The target is a putative bacterial pterin-4-alpha-carbinolamine dehydratase.

Target sequence: MKPSTKLSPSEIAERLKSLPGWRLENGAILREYTTDGWPTTLMLVNAIGFFAEAADHHPDLAISWGKVQVKLWTHSAGGITASDVELAQLIERTALWRPQAGSSALRGTTKKFVGS

Starting minibinder sequence: GVLKYNNKNELLEVIEVDGKIEYDITSKENPSKKYYPYSAVKLKDGSLRVYWIDDDFDSGYKDFKKQ

The two are predicted to dock like this:
């Protein structure tokens, strides 16, 4: 397993081009998701926690009613690494995922659920 | 098409060419400092909010008005 290498500002900017809604702030990449209430907020936190544990890479999470903030950086590297970006990509793909209209056998929720 | 956006008095210029944003960010006081734009969001008033990172890992945004 290779050690994580701190990304340069230009590398972070390039990676963030494909992560809409993610921003650099105070040495970390951050994302805020909205939800339709407290139960969905807790479900999203648990889903992110599941992926973080499976990846052995853990964000800082802050929650309030209808909001989940995700903060990623790599303490051992003193900055942002490819591990942070890869987990951010997984979270972005899954937090807002819905069955594809017109081609999926799944109907999808009619609730507001998780939003950008 | 070509759309131009600027932020007057700061000599910053943002150009949208066929939906792709191109940035010309130059500082009069430090022309060698580099800024790395990564996202642009159109606001309700038609201006463009451009998010950037600089060489010091600082980040922010600037709003540019359509010319």
């Amino acid at each position: 397993m290779k050690p994580s290498t701190k990304l340069s500002p230009s590398e972070i900017a390039e990676r963030l081009k494909s992560l809409p809604g993610w921003r650099l702030e105070n040495g970390a990449i951050l994302r805020e998701y909205t939800t339709d209430g407290w139960p969905t907020t807790l479900m999203l936190v648990n889903a992110i926690g599941f992926f973080a544990e499976a990846a052995d890479h853990h964000p800082d999470l802050a929650i309030s009613w209808g909001k989940v903030q995700v903060k990623l950086w790599t303490h051992s590297a003193g900055g942002i690494t490819a591990s942070d970006v890869e987990l951010a990509q997984l979270i972005e793909r899954t937090a807002l995922w819905r069955p594809q209209a017109g081609s999926s056998a799944l109907r999808g929720t009619t609730k507001k659920f998780v939003g950008s | 098409g070509v759309l131009k956006y600027n932020n007057k008095n700061e000599l910053l210029e943002v150009i949208e060419v066929d939906g792709k944003i191109e940035y010309d960010i130059t500082s009069k006081e430090n022309p060698s400092k580099k800024y790395y734009p990564y996202s642009a969001v159109k606001l309700k008033d038609g201006s463009l909010r451009v998010y950037w990172i600089d060489d010091d890992f600082d980040s922010g945004y600037k709003d540019f008005k359509k010319q």

All structures and binding effects described here are computed predictions, which only experiments could confirm.

## Mutant 1

What does Tyr36His/Pro37Trp/Tyr51Trp/Asp55Tyr do to the starting binder? Its Tyr36 rests on target Pro9 and Ser10, and its Tyr51 on Arg23; Pro37 and Asp55 only graze the target.

Result: Predicted affinity decreases sharply, and no reliable binding mode emerges. No single mutation can be blamed. The starting binder remains the parent sequence.

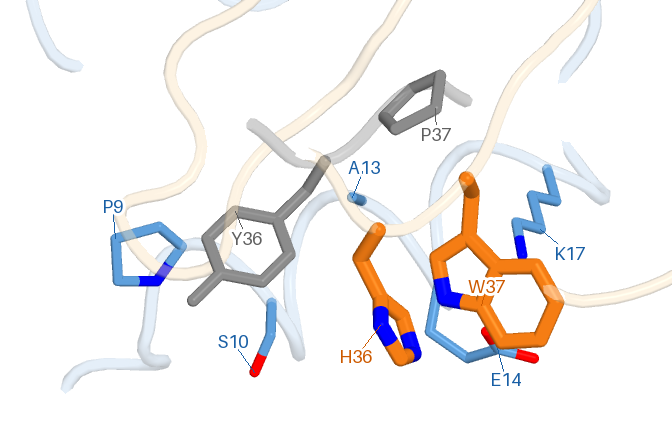
Tyr36His/Pro37Trp overlaid on the parent's pose near target Pro9, Ser10 and Lys17, with old side chains gray, new ones orange and target residues blue. Here and below, any dashes link polar atoms that lie close in one sampled model; some don't hold up in repeat predictions, and the text doesn't count them.

## Mutant 2

How does Phe57Trp fare? Binder Phe57, on strand 6, lies against target Lys6, Ser8, Pro9 and Ile12, where a loop meets a helix.

Result: Predicted affinity is essentially unchanged, so the parent sequence stays. Trp57 and binder Tyr38 gain hydrogen bonds to the backbones of target Leu7 and Leu24, respectively, but losing the Ile12 contact may offset them.

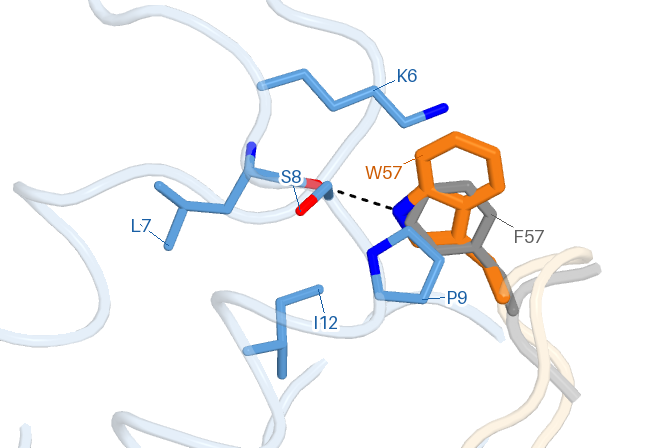
Phe57Trp beside target Lys6, Leu7, Ser8, Pro9 and Ile12.

## Mutant 3

What follows from Tyr38Phe/Ser39Val/Ile53Tyr/Phe57Asp? Binder Tyr38 meets target Ala13, Leu16 and Arg23, which Ser39 brushes. Ile53 and Phe57 share target Pro9 and Ile12, with Ile53 also reaching Ala13 and Leu24.

Result: There is a large decrease in predicted affinity, and the binder cannot be placed with confidence. Altering three packing residues together probably disrupts the nonpolar center of the interface.

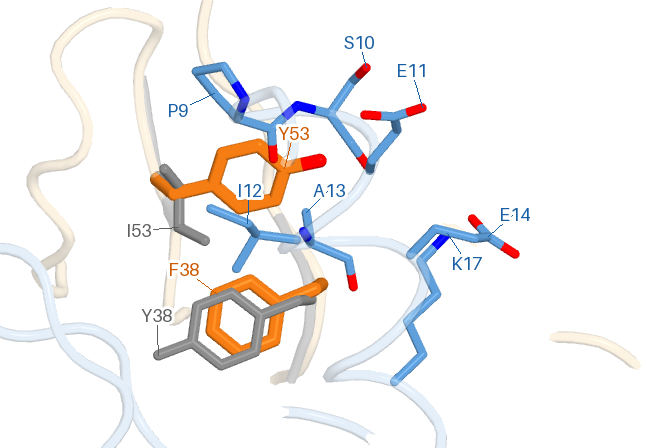
Tyr38Phe/Ile53Tyr overlaid on the parent's pose near target Pro9, Ile12 and Ala13.

## Mutant 4

What about Tyr38His/Val41Ser/Asp54Asn? Binder Tyr38 spans the target's helix and strand, while Val41 and Asp54 only skim target Arg23 and Pro9, respectively.

Result: Predicted affinity decreases steeply, leaving no dependable model of the complex. The smaller, more polar histidine may fill the tyrosine's place poorly, though its effect is not isolated.

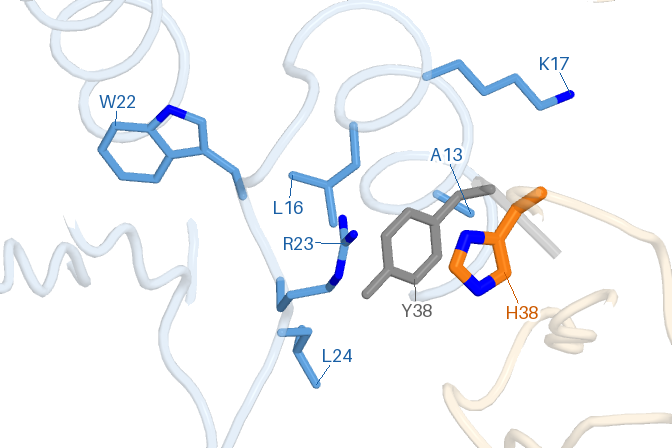
Tyr38His overlaid on the parent's pose near target Ala13, Leu16 and Arg23.

## Mutant 5

What happens with Ser59Glu? Binder Ser59, on strand 6, touches target Leu24 and hydrogen-bonds to its backbone.

Result: Predicted affinity increases, and this becomes the parent sequence. Glu59 lies along target Leu24 and Glu25 and bonds to the Asn26 backbone. Binder Tyr38 gains packing and a backbone hydrogen bond at Leu24, while Ile53 loses target Ile12 and Ala13. Fuller engagement of the target's strand seems to outweigh that loss.

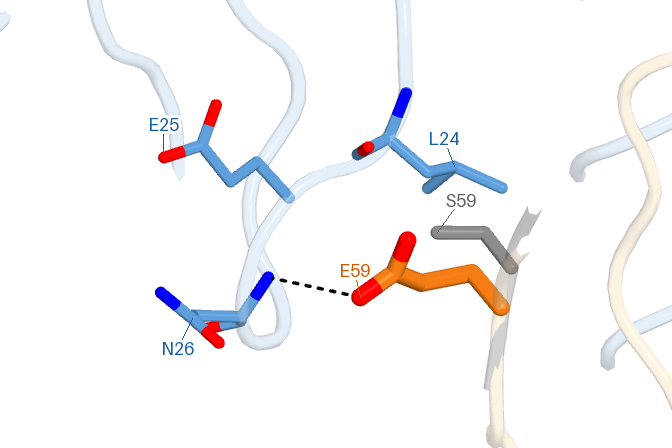
Ser59Glu beside target Leu24, Glu25 and Asn26.

## Mutant 6

How does Asn6Glu/Val17Glu/Tyr51Arg/Asp55Glu compare? Binder Tyr51 leans on target Arg23 and Asp55 grazes Pro9; Asn6 and Val17 make no lasting contact.

Result: Predicted affinity increases, and all four mutations enter the parent sequence. Arg51 still touches target Arg23, bringing two positive charges close, and the glutamates add no contacts. The contacts do not explain the gain.

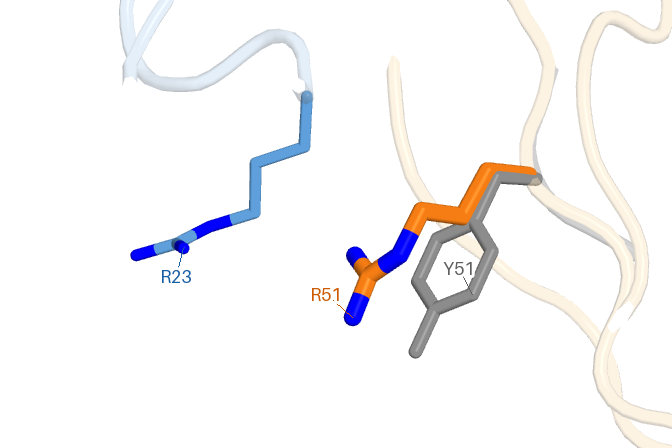
Tyr51Arg beside target Arg23.

## Mutant 7

What does Leu11Thr/Arg51Tyr/Glu59Ser do? Binder Leu11 is outside the interface, Arg51 meets target Arg23, and Glu59 runs from target Leu24 to Asn26.

Result: Predicted affinity holds about level, and the parent sequence is kept. Tyr51, Ser59 and Ile53 recover their original contacts, while Tyr38 loses its packing against target Leu24. Arg51 and Glu59 thus appear replaceable, at least together in this background.

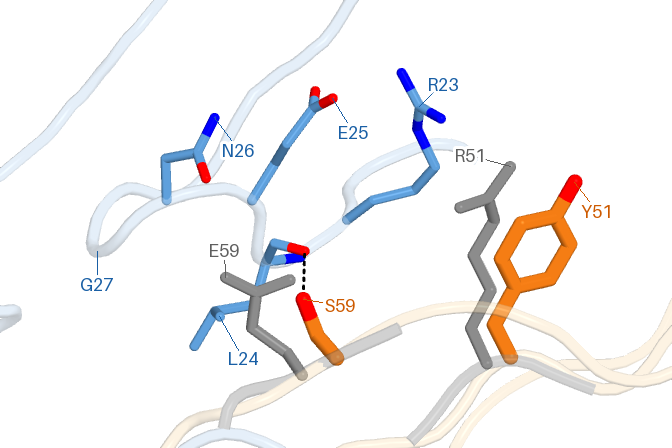
Arg51Tyr/Glu59Ser along target Arg23 through Gly27.

## Mutant 8

What comes of Thr26Pro/Tyr38Phe/Phe57Asn/Glu59Val? Binder Thr26 has no regular target partner, Phe57 covers the patch around target Pro9, and Tyr38 and Glu59 bond to the target's backbone.

Result: Predicted affinity decreases greatly, with no trustworthy bound arrangement. Phenylalanine and valine cannot form side-chain hydrogen bonds, asparagine offers less packing surface, and proline may distort binder strand 3. Any of these could contribute.

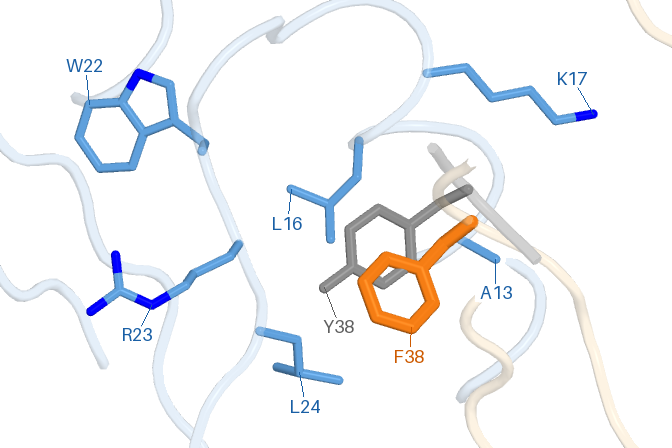
Tyr38Phe among target Ala13, Leu16, Arg23 and Leu24.

## Mutant 9

What is the effect of Tyr36Arg alone? Binder Tyr36, on strand 4, covers Pro9 and Ser10 at the start of the target's helix.

Result: A steep decrease in predicted affinity follows, and the binder's placement becomes uncertain. Aromatic rings stack well on proline, and a flexible, charged side chain is probably a poor substitute.

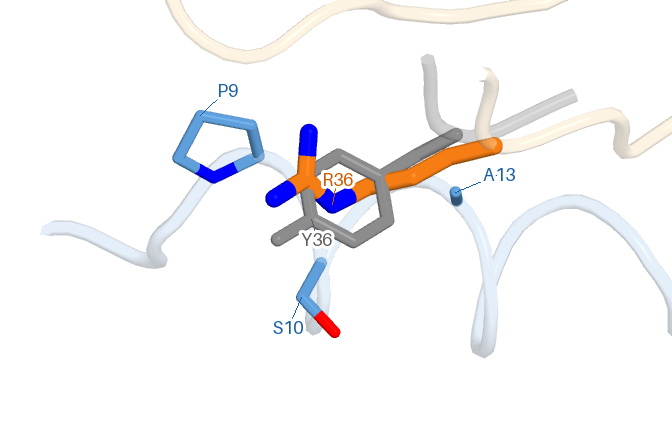
Tyr36Arg beside target Pro9, Ser10 and Ala13.

## Mutant 10

How does Arg51Glu/Glu55Gln/Phe57Leu/Glu59Gly fare? Binder Arg51 and Glu59 lie on the target's strand, Phe57 on its loop and helix, and Glu55 brushes its Pro9.

Result: Predicted affinity decreases markedly. Leu57 keeps only target Pro9, Gly59 scarcely reaches Leu24, and Glu51 merely grazes Arg23 despite their opposite charges. Lost packing at several positions is the likely cause.

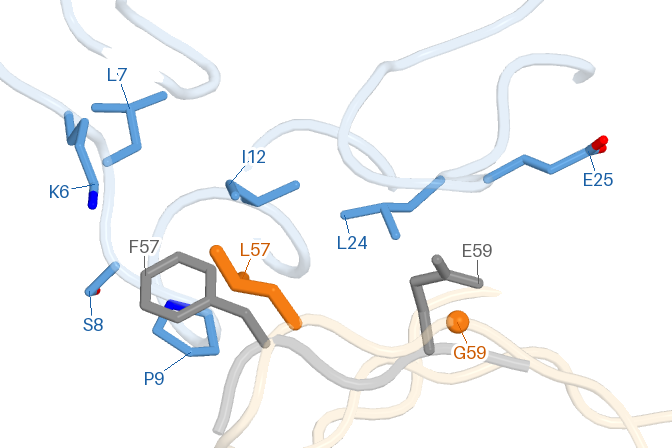
Phe57Leu/Glu59Gly near target Lys6, Pro9, Ile12, Leu24 and Glu25.

## Mutant 11

What does Ile53Phe change? Binder Ile53, on strand 5, sits against target Pro9 and Leu24.

Result: The mutant shows a large decrease in predicted affinity. Phe53 adds target Ile12 and Ala13, but binder Phe57 loses Lys6 and Ser8, and Tyr38 loses its packing on Leu24. Binder Glu22 also nears the like-charged target Glu14. The bulkier ring seems to displace its neighbors.

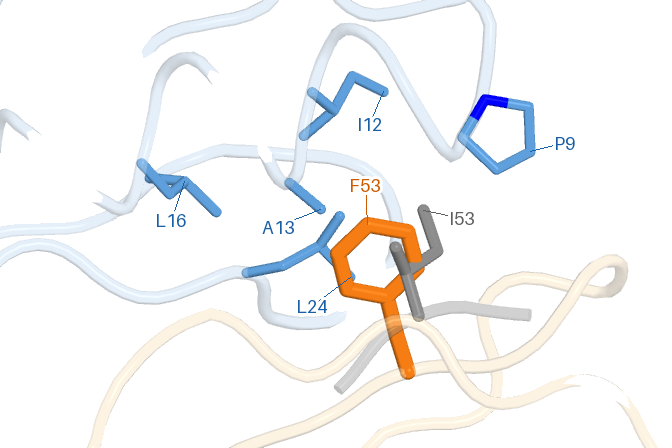
Ile53Phe among target Pro9, Ile12, Ala13, Leu16 and Leu24.

## Mutant 12

What does Phe57Asp do by itself? The binder's ring contacts target Lys6, Ser8, Pro9 and Ile12.

Result: Predicted affinity decreases sharply. Asp57 retains only Pro9. A short carboxylate probably cannot cover this patch and is costly to withdraw from water.

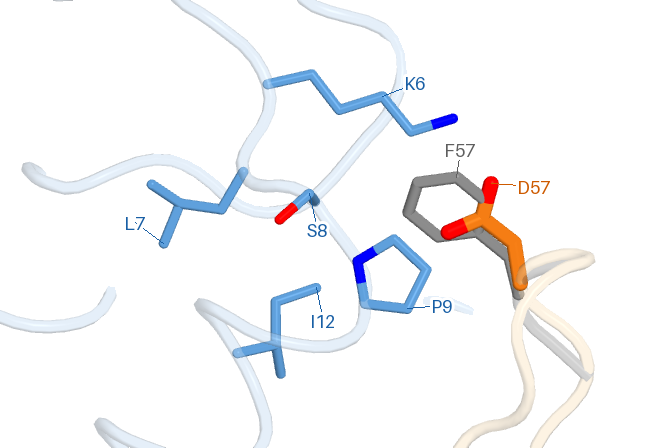
Phe57Asp beside target Lys6, Ser8, Pro9 and Ile12.

## Mutant 13

And Tyr38Phe on its own? Binder Tyr38 touches target Ala13, Leu16, Arg23 and Leu24, and hydrogen-bonds to the Leu24 backbone.

Result: Removing the hydroxyl greatly decreases predicted affinity. Phe38 keeps only Ala13 and Leu16, and binder Arg51 and Glu59 lose target Arg23 and Glu25, respectively. Although Glu59 now bonds to Leu24, the hydroxyl appears important for seating the binder on the target's strand.

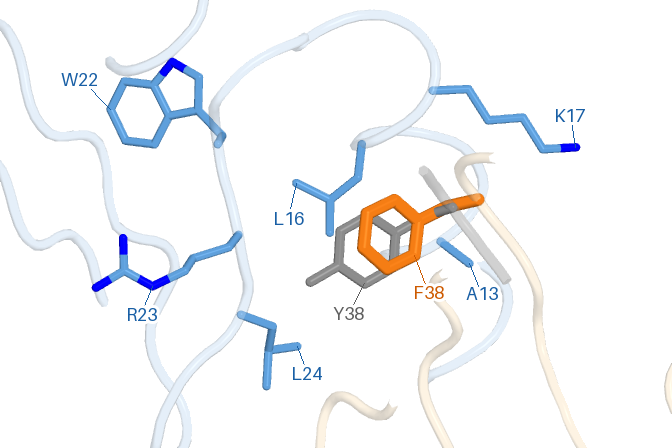
Tyr38Phe with target Ala13, Leu16, Arg23 and Leu24.

## Mutant 14

What happens with Ile21Arg/Glu59Val/Gln67Arg? Of these binder residues, only Glu59 consistently touches the target, at Leu24, Glu25 and Asn26.

Result: Predicted affinity decreases substantially. None of the new residues holds a contact, and binder Tyr38 loses its packing against target Leu24. The short, nonpolar valine is the likeliest cause, though the added positive charges may matter too.

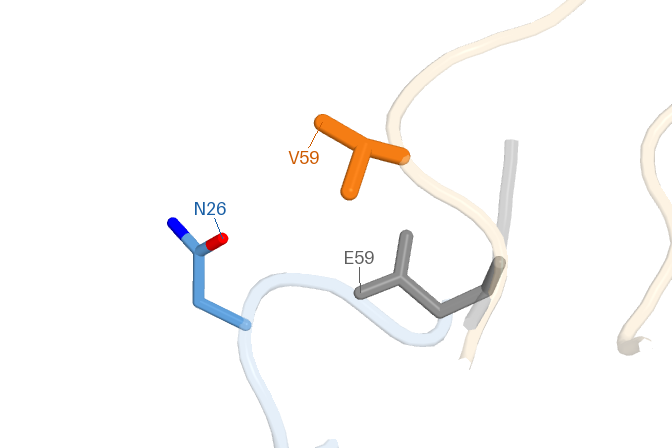
Glu59Val near target Asn26, with the parent overlaid on the mutant's pose.

## Mutant 15

How does Glu59Tyr compare? The binder's glutamate lies along target Leu24 and Glu25 and bonds to the Asn26 backbone.

Result: Predicted affinity hardly moves, and the parent sequence stands. Tyr59 preserves those contacts and adds a hydrogen bond to the backbone of target Gly27. Hydrogen bonding may matter more here than charge.

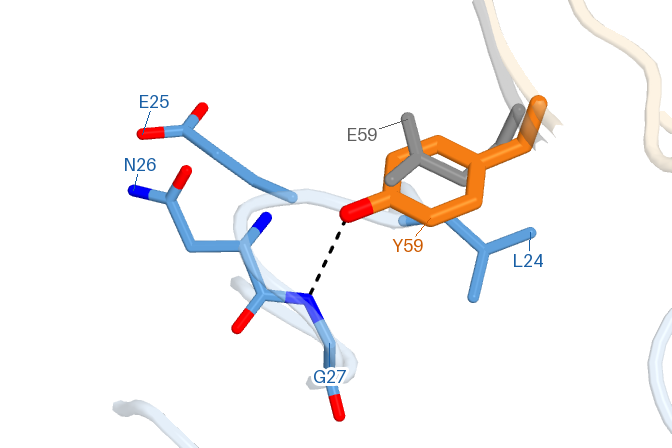
Glu59Tyr beside target Leu24 through Gly27.

## Mutant 16

What follows from Tyr36Thr? The binder's tyrosine rests on target Pro9 and Ser10.

Result: Predicted affinity decreases strongly. Thr36 loses both contacts and touches target Ala13 instead. As with arginine, the missing ring over Pro9 is a plausible reason.

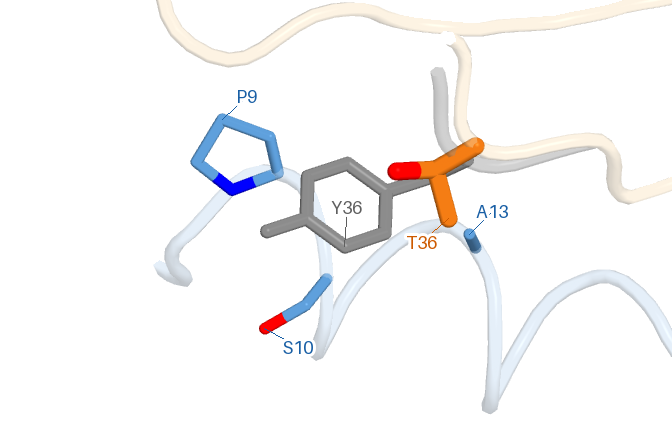
Tyr36Thr beside target Pro9, Ser10 and Ala13.

## Mutant 17

What does Pro37Ala/Val41Glu/Phe57Tyr do? Binder Pro37 skims target Ala13 and Lys17, Val41 has no persistent contact, and Phe57 covers target Lys6, Ser8, Pro9 and Ile12.

Result: Predicted affinity increases, and all three mutations are kept. Tyr57 bonds to the backbone of target Leu7, as tryptophan did, while retaining Ile12. Ala37 and Glu41 add no contacts, so the tyrosine may explain the gain, but no mutant isolates it.

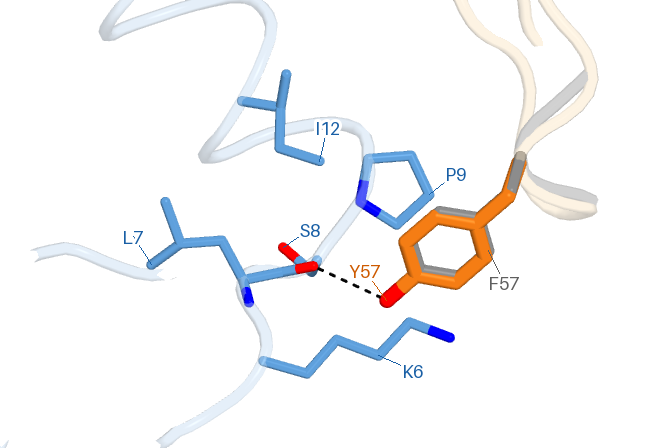
Phe57Tyr beside target Lys6, Leu7, Ser8, Pro9 and Ile12.

## What does this target want from a binder?

The best design is mutant 17, with predicted affinity far above that of the start. It carries Asn6Glu/Val17Glu/Pro37Ala/Val41Glu/Tyr51Arg/Asp55Glu/Phe57Tyr/Ser59Glu.

Final sequence: GVLKYENKNELLEVIEEDGKIEYDITSKENPSKKYYAYSAEKLKDGSLRVRWIDEDYDEGYKDFKKQ

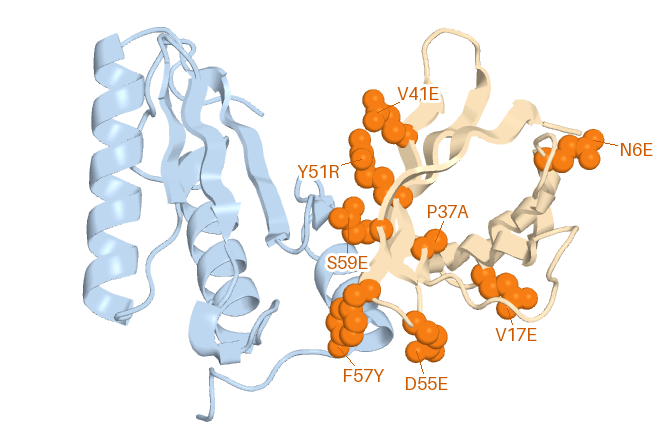
The final complex, with the target pale blue, the binder pale orange and side chains that differ from the start as orange spheres.

The predictions favor aromatic packing combined with hydrogen bonds to the target's backbone. On the binder, that means Tyr36 over target Pro9 and Ser10, Tyr38 bonding to target Leu24, and the compact Ile53 between Pro9 and Leu24. Position 57 suits an aromatic ring, with tyrosine both covering target Ile12 and bonding to Leu7.

Binder position 59 accepts the hydrogen-bonding residues glutamate, tyrosine and, in one combination, serine. Position 51 accepts arginine or tyrosine against target Arg23. In the final model, binder Glu22 also forms a salt bridge with target Lys17.

The predictions disfavor losing the ring at 36 or 57, removing the hydroxyl at 38 and enlarging 53 to an aromatic residue. Valine and glycine at 59 also look unfavorable, though they appear only alongside other mutations.